The target is a DUF4258 domain-containing protein from the Bacillus cereus group, possibly a single domain of it.

Target sequence: MSNSYFSYELSRIRKSLKEQRVLIGGHTELRCMKRGYFRKDIISCLNSGEITRVQNDSDDTKYIIEGEDSDGNPVVAVVAIRNMVEFDFKLVTFMPPVDNKRFSRVIGIKDTISYRVAI

Starting nanobody (VHH), numbered sequentially along the chain: QVQLQESGGGSVQAGGSLKLSCAASGRTSSIRRIGWFRQAPGQDREFVATIFRGGATYYADSVKGRFTISRDNAKNTGYLQMNSLKPEDTAVYYCAARRRPAGSWASGNYYWGQGTQVTVSS

A model of the two together, with the target as the first chain:
Amino acid sequence: MSNSYFSYELSRIRKSLKEQRVLIGGHTELRCMKRGYFRKDIISCLNSGEITRVQNDSDDTKYIIEGEDSDGNPVVAVVAIRNMVEFDFKLVTFMPPVDNKRFSRVIGIKDTISYRVAI
Amino acid sequence: QVQLQESGGGSVQAGGSLKLSCAASGRTSSIRRIGWFRQAPGQDREFVATIFRGGATYYADSVKGRFTISRDNAKNTGYLQMNSLKPEDTAVYYCAARRRPAGSWASGNYYWGQGTQVTVSS
């Protein structure tokens, strides 16, 4: 279901993604890989998702984007405004949506890569 | 659902090669990615490589250029060719597969094998 309330902001993020102006830092990418997520999944989420929340915290604005990974499973991206010479946005977090009080589509915590260690 | 069986582990001297296999059985047509993770004693499980149904591959930096992941969709089998092996590659290697979600909740979509030991001696 489309969220037209943030359609302009989302179009800016998608344009920046296409122009390679969304920063994915090395530490963020390593955390993504540990969770079983790759650049293909990030691109899929940003192109398929909707902004569901905006967090404004002092000098920092972040968009919460709920979308799908490359397999079609729900996933959440947190994208911050940066407005730098080389980048307009930064990927801050990429995570499975496990909390149904925060996210509209969730996956079970047992279906996350970090939980796959046997109990 | 889906069962995964690893094979091809063993002991090899540094500089040697091994090829791991991950045979999938059951409802295999829904598998979208096959991957390998490894765990050495006292360490967290580490990502090694992933291959998607369409052929895209991803590798951990520590194995790029030495390891090659592939899959044979007709045999429902993933492979990890490990060349130029080092003692730090010693670990239990786990195959993982992820399938397309079914229903409104994305659950029950990730499967693990039992693991196969790889030991690289200097």

All structures and changes in binding described here are computed predictions, not measurements.

The first trial combines R98T and Y110W in the binder's CDR3, and the predicted interface is worse than that of the reference, which for now is the starting design. R98 forms a salt bridge with target D69, whereas the short, neutral threonine hydrogen-bonds to target D71. Y110 only grazes target D111, and its replacement lies against target G36. The binder moves: its W105 gains target P74 and P97, but its F37 and W112 lose target I113, and its N109 loses a hydrogen bond to target N73. Either substitution could be responsible, and neither is kept.

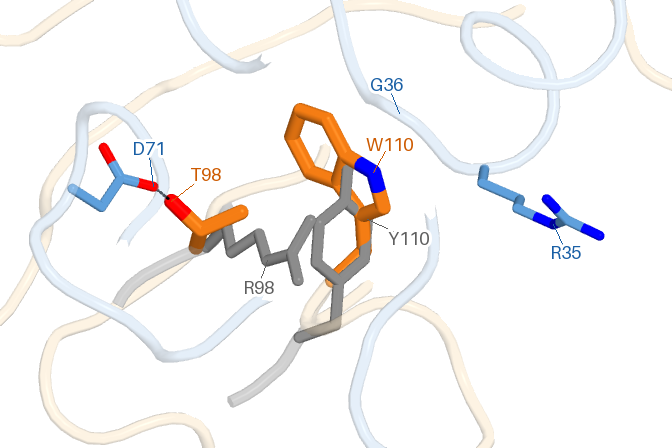
R98T and Y110W near target R35, G36 and D71, with the old binder laid onto the new pose, old side chains in gray, new ones in orange and target residues in blue. Here and below, any dashes link polar atoms that lie close in one sampled model; the description keeps to bonds found in a majority of the models.

Introduced alone, R98P greatly compromises predicted affinity. The variant cannot be placed on the target with confidence, so it offers no new contacts to read. Proline removes the charge that pairs with target D69 and restricts the backbone of CDR3, and both effects may contribute.

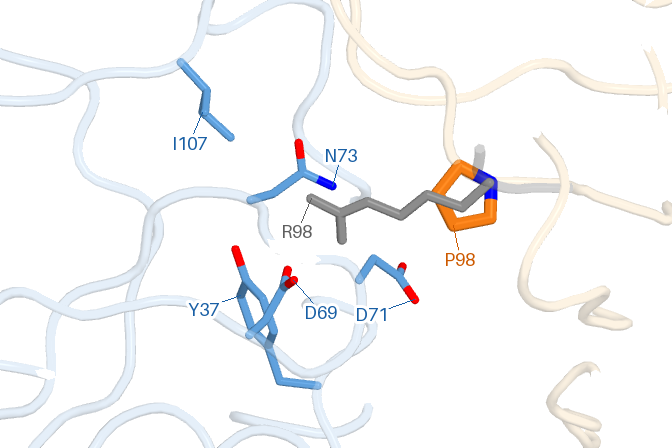
R98P laid onto the earlier design's pose, beside target Y37, D69, D71, N73 and I107.

The variant carrying R33K in CDR1 together with Y110W has a much lower predicted affinity than the reference. Binder R33 hydrogen-bonds to the backbone of target G36 and forms salt bridges with target D41 and D71, while Y110 lies at the margin, by target D111. Lysine preserves the charge and tryptophan the aromatic character, yet no reliable complex emerges. The trial cannot assign the loss to either substitution.

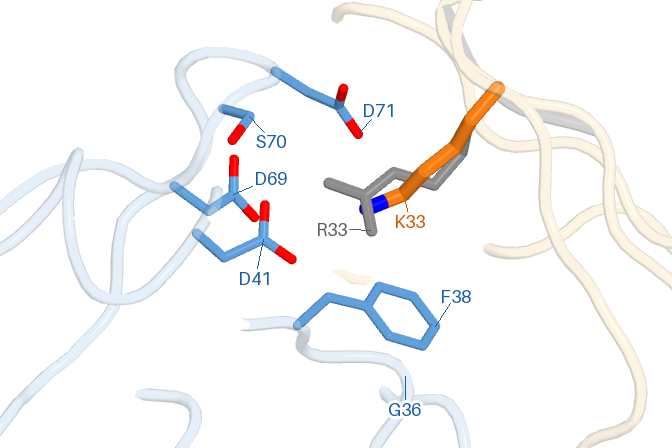
R33K laid onto the earlier design's pose, with target G36, F38, D41, D69 and D71 among the residues drawn.

G108L, in CDR3, is predicted to be affinity-reducing. The glycine makes a backbone hydrogen bond to target D111, but the leucine has no consistent partner on the target. Glycine permits backbone angles that other residues resist, so leucine may disturb the local shape of the loop without supplying any packing in return.

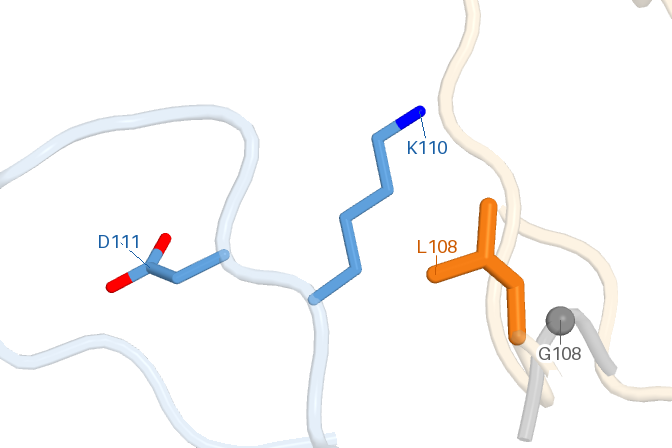
G108L beside target K110 and D111.

Were the binder to take on A56Y in CDR2, the expected result would be a large loss of binding. The alanine just brushes target K40, and with tyrosine the binder's placement becomes uncertain. So slight a contact does not explain the result, although a bulky ring may be hard to accommodate here.

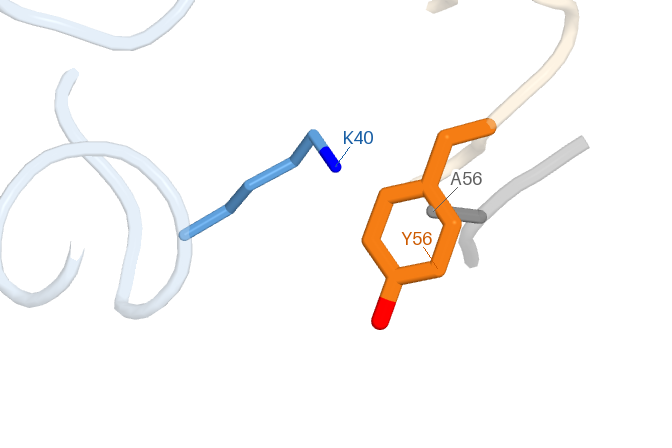
A56Y beside target K40.

With A106I and N109T in CDR3, the predicted interface is about as good as that of the reference. Binder A106 rests against target N73, P74 and I107, and isoleucine retains the last two. At binder position 109, a hydrogen bond to target N73 gives way to simple packing against the same residue. The loop appears to tolerate this pair without profiting from it, and the reference stands.

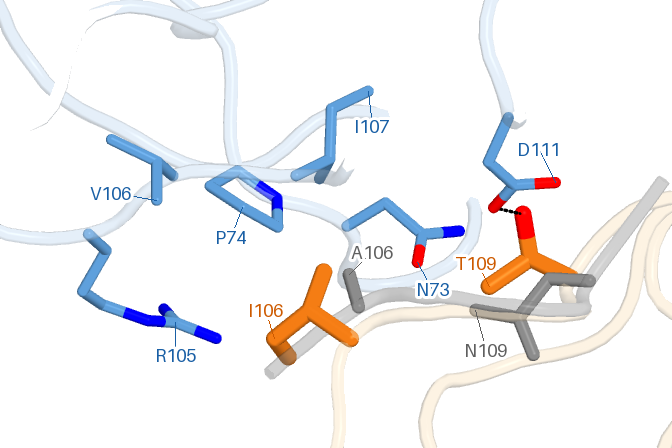
A106I and N109T among target N73, P74, V106, I107 and D111.

Placing R98Y in the binder gives a sharply reduced predicted affinity. Tyrosine is large and can donate a hydrogen bond, but it cannot reproduce the arginine's salt bridge with target D69, and no dependable binding geometry is found. Size alone seems insufficient at this position.

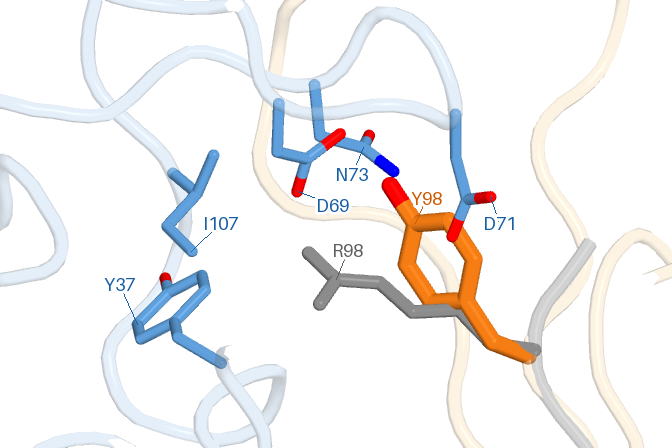
R98Y laid onto the earlier design's pose, near target Y37, D69, D71, N73 and I107.

For the variant with F52Y in CDR2 and S104D in CDR3, predicted affinity is lower than for the reference. Binder F52 lies against target F38 and K40. Tyrosine keeps K40, exchanges F38 for target D41 and S70, and hydrogen-bonds to D41. Position 104 makes no lasting contact as either serine or aspartate. The contacts leave the decline unexplained, and they show that a new hydrogen bond does not guarantee a better design.

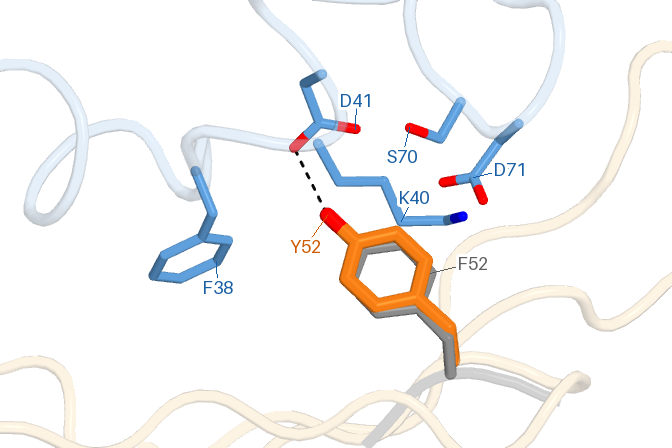
F52Y with target F38, K40, D41, S70 and D71.

The CDR3 pair A106D and Y110D is predicted to be strongly affinity-reducing. The variant has no well-defined position on the target. One carboxylate replaces an alanine beside the nonpolar target residues P74 and I107, and the other replaces a tyrosine near the acidic target D111. The cost of burying a charge and repulsion between like charges are both plausible causes, which this trial cannot separate.

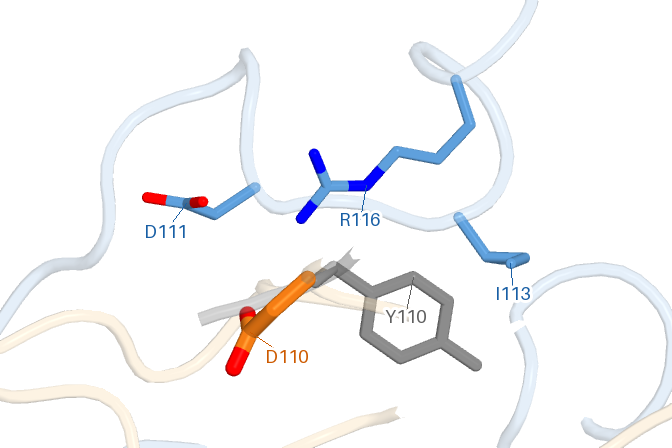
Y110D laid onto the earlier design's pose, near target D111, I113 and R116.

If the binder adopts R98H, a large loss of binding is expected. Histidine is shorter than arginine and mostly uncharged at neutral pH, making it a poor partner for target D69, and the modelled complex is again unreliable. Threonine, proline, tyrosine and histidine all appear in poorer variants, which suggests that this position needs arginine's reach, its charge or both.

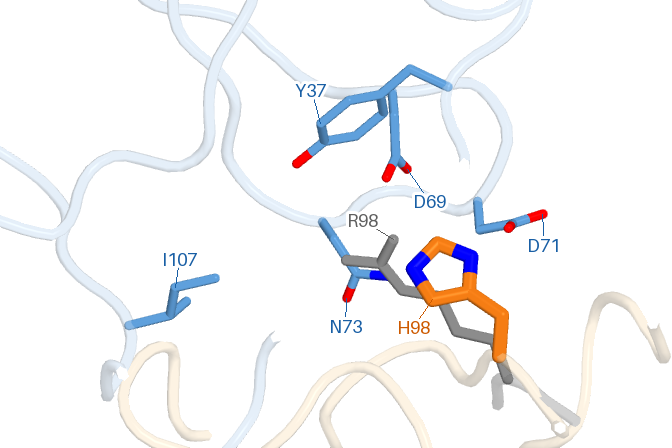
R98H laid onto the earlier design's pose, alongside target Y37, D69, D71, N73 and I107.

W105I, in CDR3, leaves the predicted interface roughly equal to that of the reference. The tryptophan leans on target V106, whereas the smaller isoleucine has no persistent contact. That piece of packing apparently contributes little in this design. With no gain from the substitution, W105 stays.

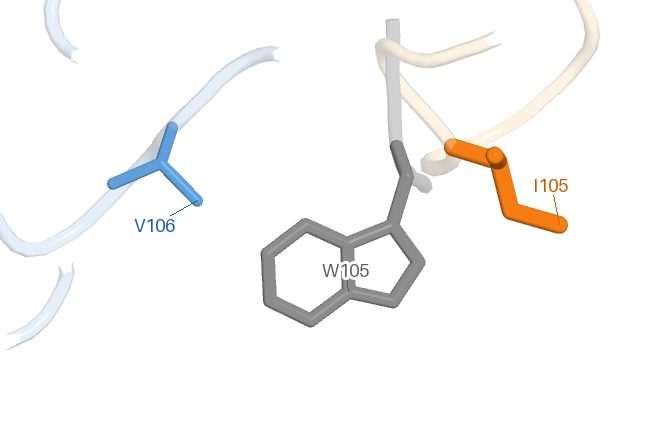
W105I beside target V106.

Introduced into CDR2, Y58F compromises predicted affinity. Both rings sit against target F38 and K40, but only tyrosine also hydrogen-bonds to the backbone of K40. Because the two side chains differ by a single hydroxyl and the packing survives, this is unusually direct evidence that the hydrogen bond matters.

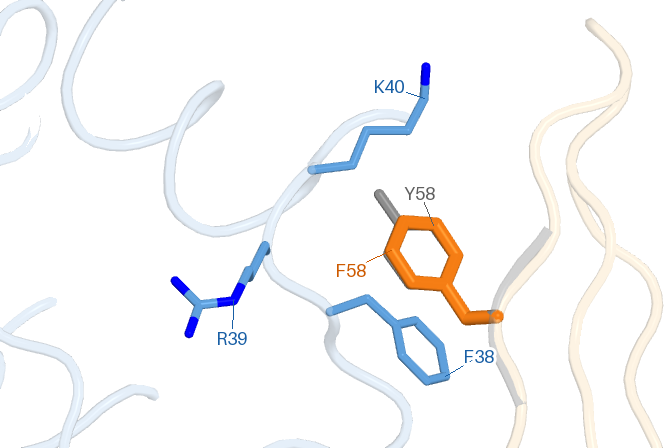
Y58F with target F38, R39 and K40.

The CDR3 variant R99T has a higher predicted affinity than the reference. The arginine makes only a glancing contact with target N73, while the threonine forms a backbone hydrogen bond with this strand residue. The binder settles into a different position, and its N109 gives up its own hydrogen bond to N73. Since the new bond involves backbone, threonine may help by changing how the loop lies. This variant becomes the reference.

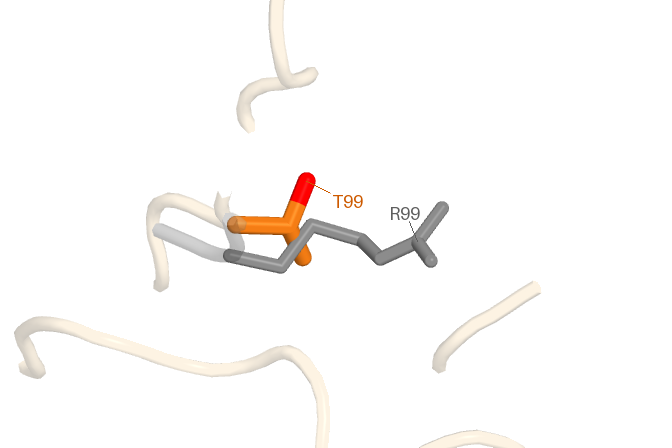
R99T, with no target residue close enough to be drawn.

On this background, F52Y combined with N109G in CDR3 is predicted to be affinity-enhancing. Binder F52 now contacts target F38, K40 and S70; tyrosine again trades F38 for D41, to which it hydrogen-bonds. Binder N109 lies against target D111, and glycine relinquishes that contact. As the binder repositions, its A56 meets target K40 and its W105 meets target V98. F52Y also appeared in a poorer variant, with a different partner and background, so the gain cannot be credited to it alone. Both substitutions enter the reference.

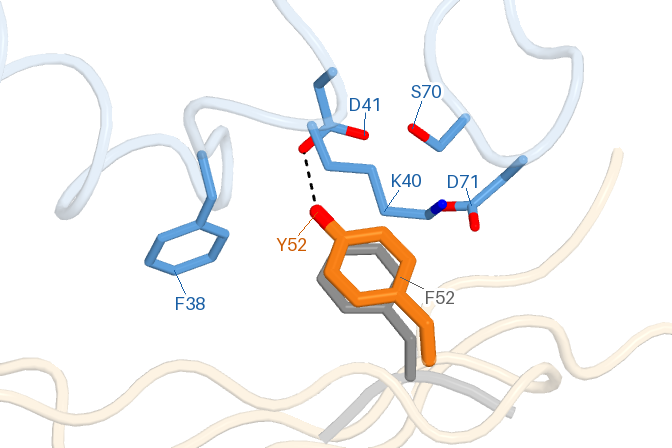
F52Y surrounded by target F38, K40, D41, S70 and D71.

Were the binder to acquire R100G in CDR3, predicted binding would fall steeply. The arginine lies against target G72, whereas glycine only skims target N73. The complex rearranges, with binder A102 losing its backbone hydrogen bond to N73 and binder W105 leaving target P96 and V98. Binder P101 takes up the contact with G72 and binder R98 regains a salt bridge with target D69, but these do not compensate. R100 probably helps hold the loop against the target strand, and it is retained.

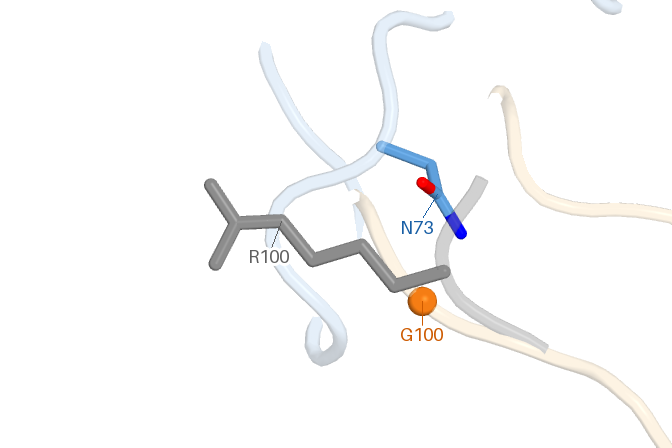
R100G near target N73, with the old binder laid onto the new pose.

With R33K alone in CDR1, the predicted interface is better than that of the reference. Here R33 forms salt bridges with target D41, D69 and D71 and hydrogen-bonds to the backbone of target G36. Lysine keeps the G36 bond and, of the salt bridges, only that with D71, against which it also packs. Binder Y52 gains contact with D71 too. The slimmer lysine may fit better beside this tyrosine, which was absent when R33K fared badly alongside Y110W. The substitution is carried forward.

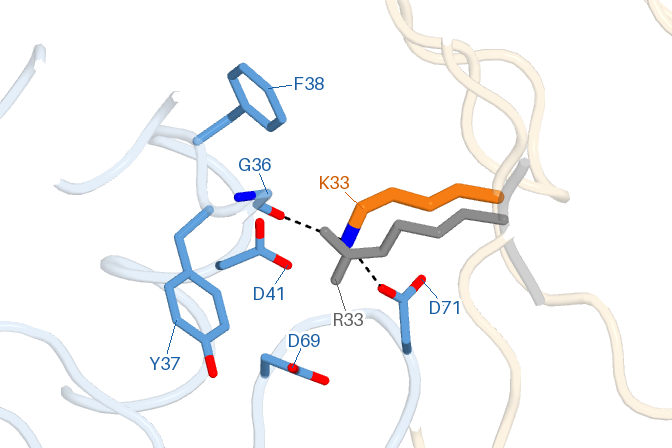
R33K with target G36, Y37, F38, D41, D69 and D71.

Introduced at the same position, K33N severely compromises predicted affinity. No trustworthy arrangement of the complex remains. Asparagine can donate hydrogen bonds, but it is neutral and probably too short to reach both target D71 and the G36 backbone as lysine does. The reference keeps K33.

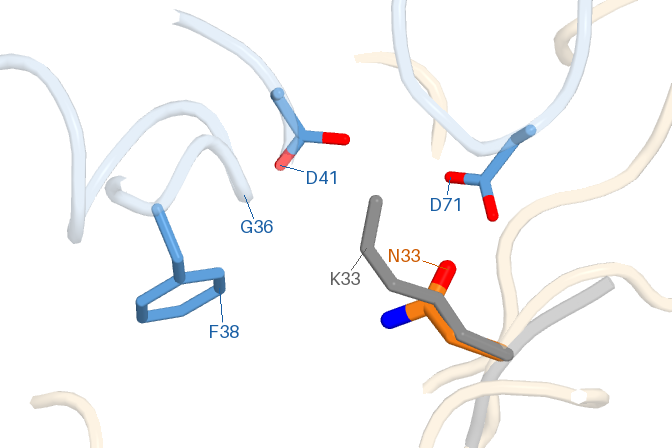
K33N laid onto the earlier design's pose, near target G36, F38, D41 and D71.

The best design overall carries R33K, F52Y, R99T and N109G. Its interface is modelled with confidence, and it is predicted to bind far better than the starting nanobody.

Final sequence: QVQLQESGGGSVQAGGSLKLSCAASGRTSSIRKIGWFRQAPGQDREFVATIYRGGATYYADSVKGRFTISRDNAKNTGYLQMNSLKPEDTAVYYCAARTRPAGSWASGGYYWGQGTQVTVSS

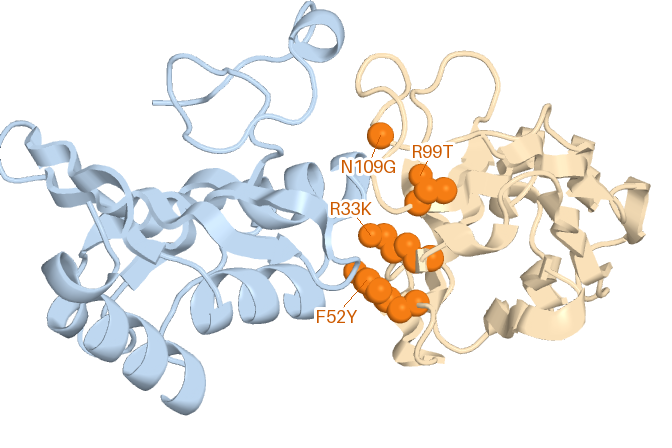
The final complex, with the target in pale blue, the binder in pale orange and the side chains that differ from the start as orange spheres.

For this target, the predictions favor aromatic cover over F38 and K40, supplied chiefly by binder F47, Y52 and Y58. The hydroxyl of Y58 is worth keeping for its bond to the K40 backbone, and that of Y52 reaches target D41, although its benefit is not isolated. Binder position 33 calls for a long, positive side chain directed at target D71 and the G36 backbone, with lysine preferred in the final setting.

In CDR3, the predictions favor arginine at 98, which ends up hydrogen-bonded to the backbone of target R35, and arginine at 100, against target G72 and N73. Threonine suits position 99, which joins A102 in backbone hydrogen bonding to N73. Binder W105 covers target P96, V98 and I107, though it was replaceable in the starting design. The predictions disfavor short or neutral replacements at binder positions 33, 98 and 100, tyrosine at 56, leucine at 108, and the pair of aspartates at 106 and 110. Combinations are best judged afresh on each background, because the same substitution can appear in both a poorer design and a better one.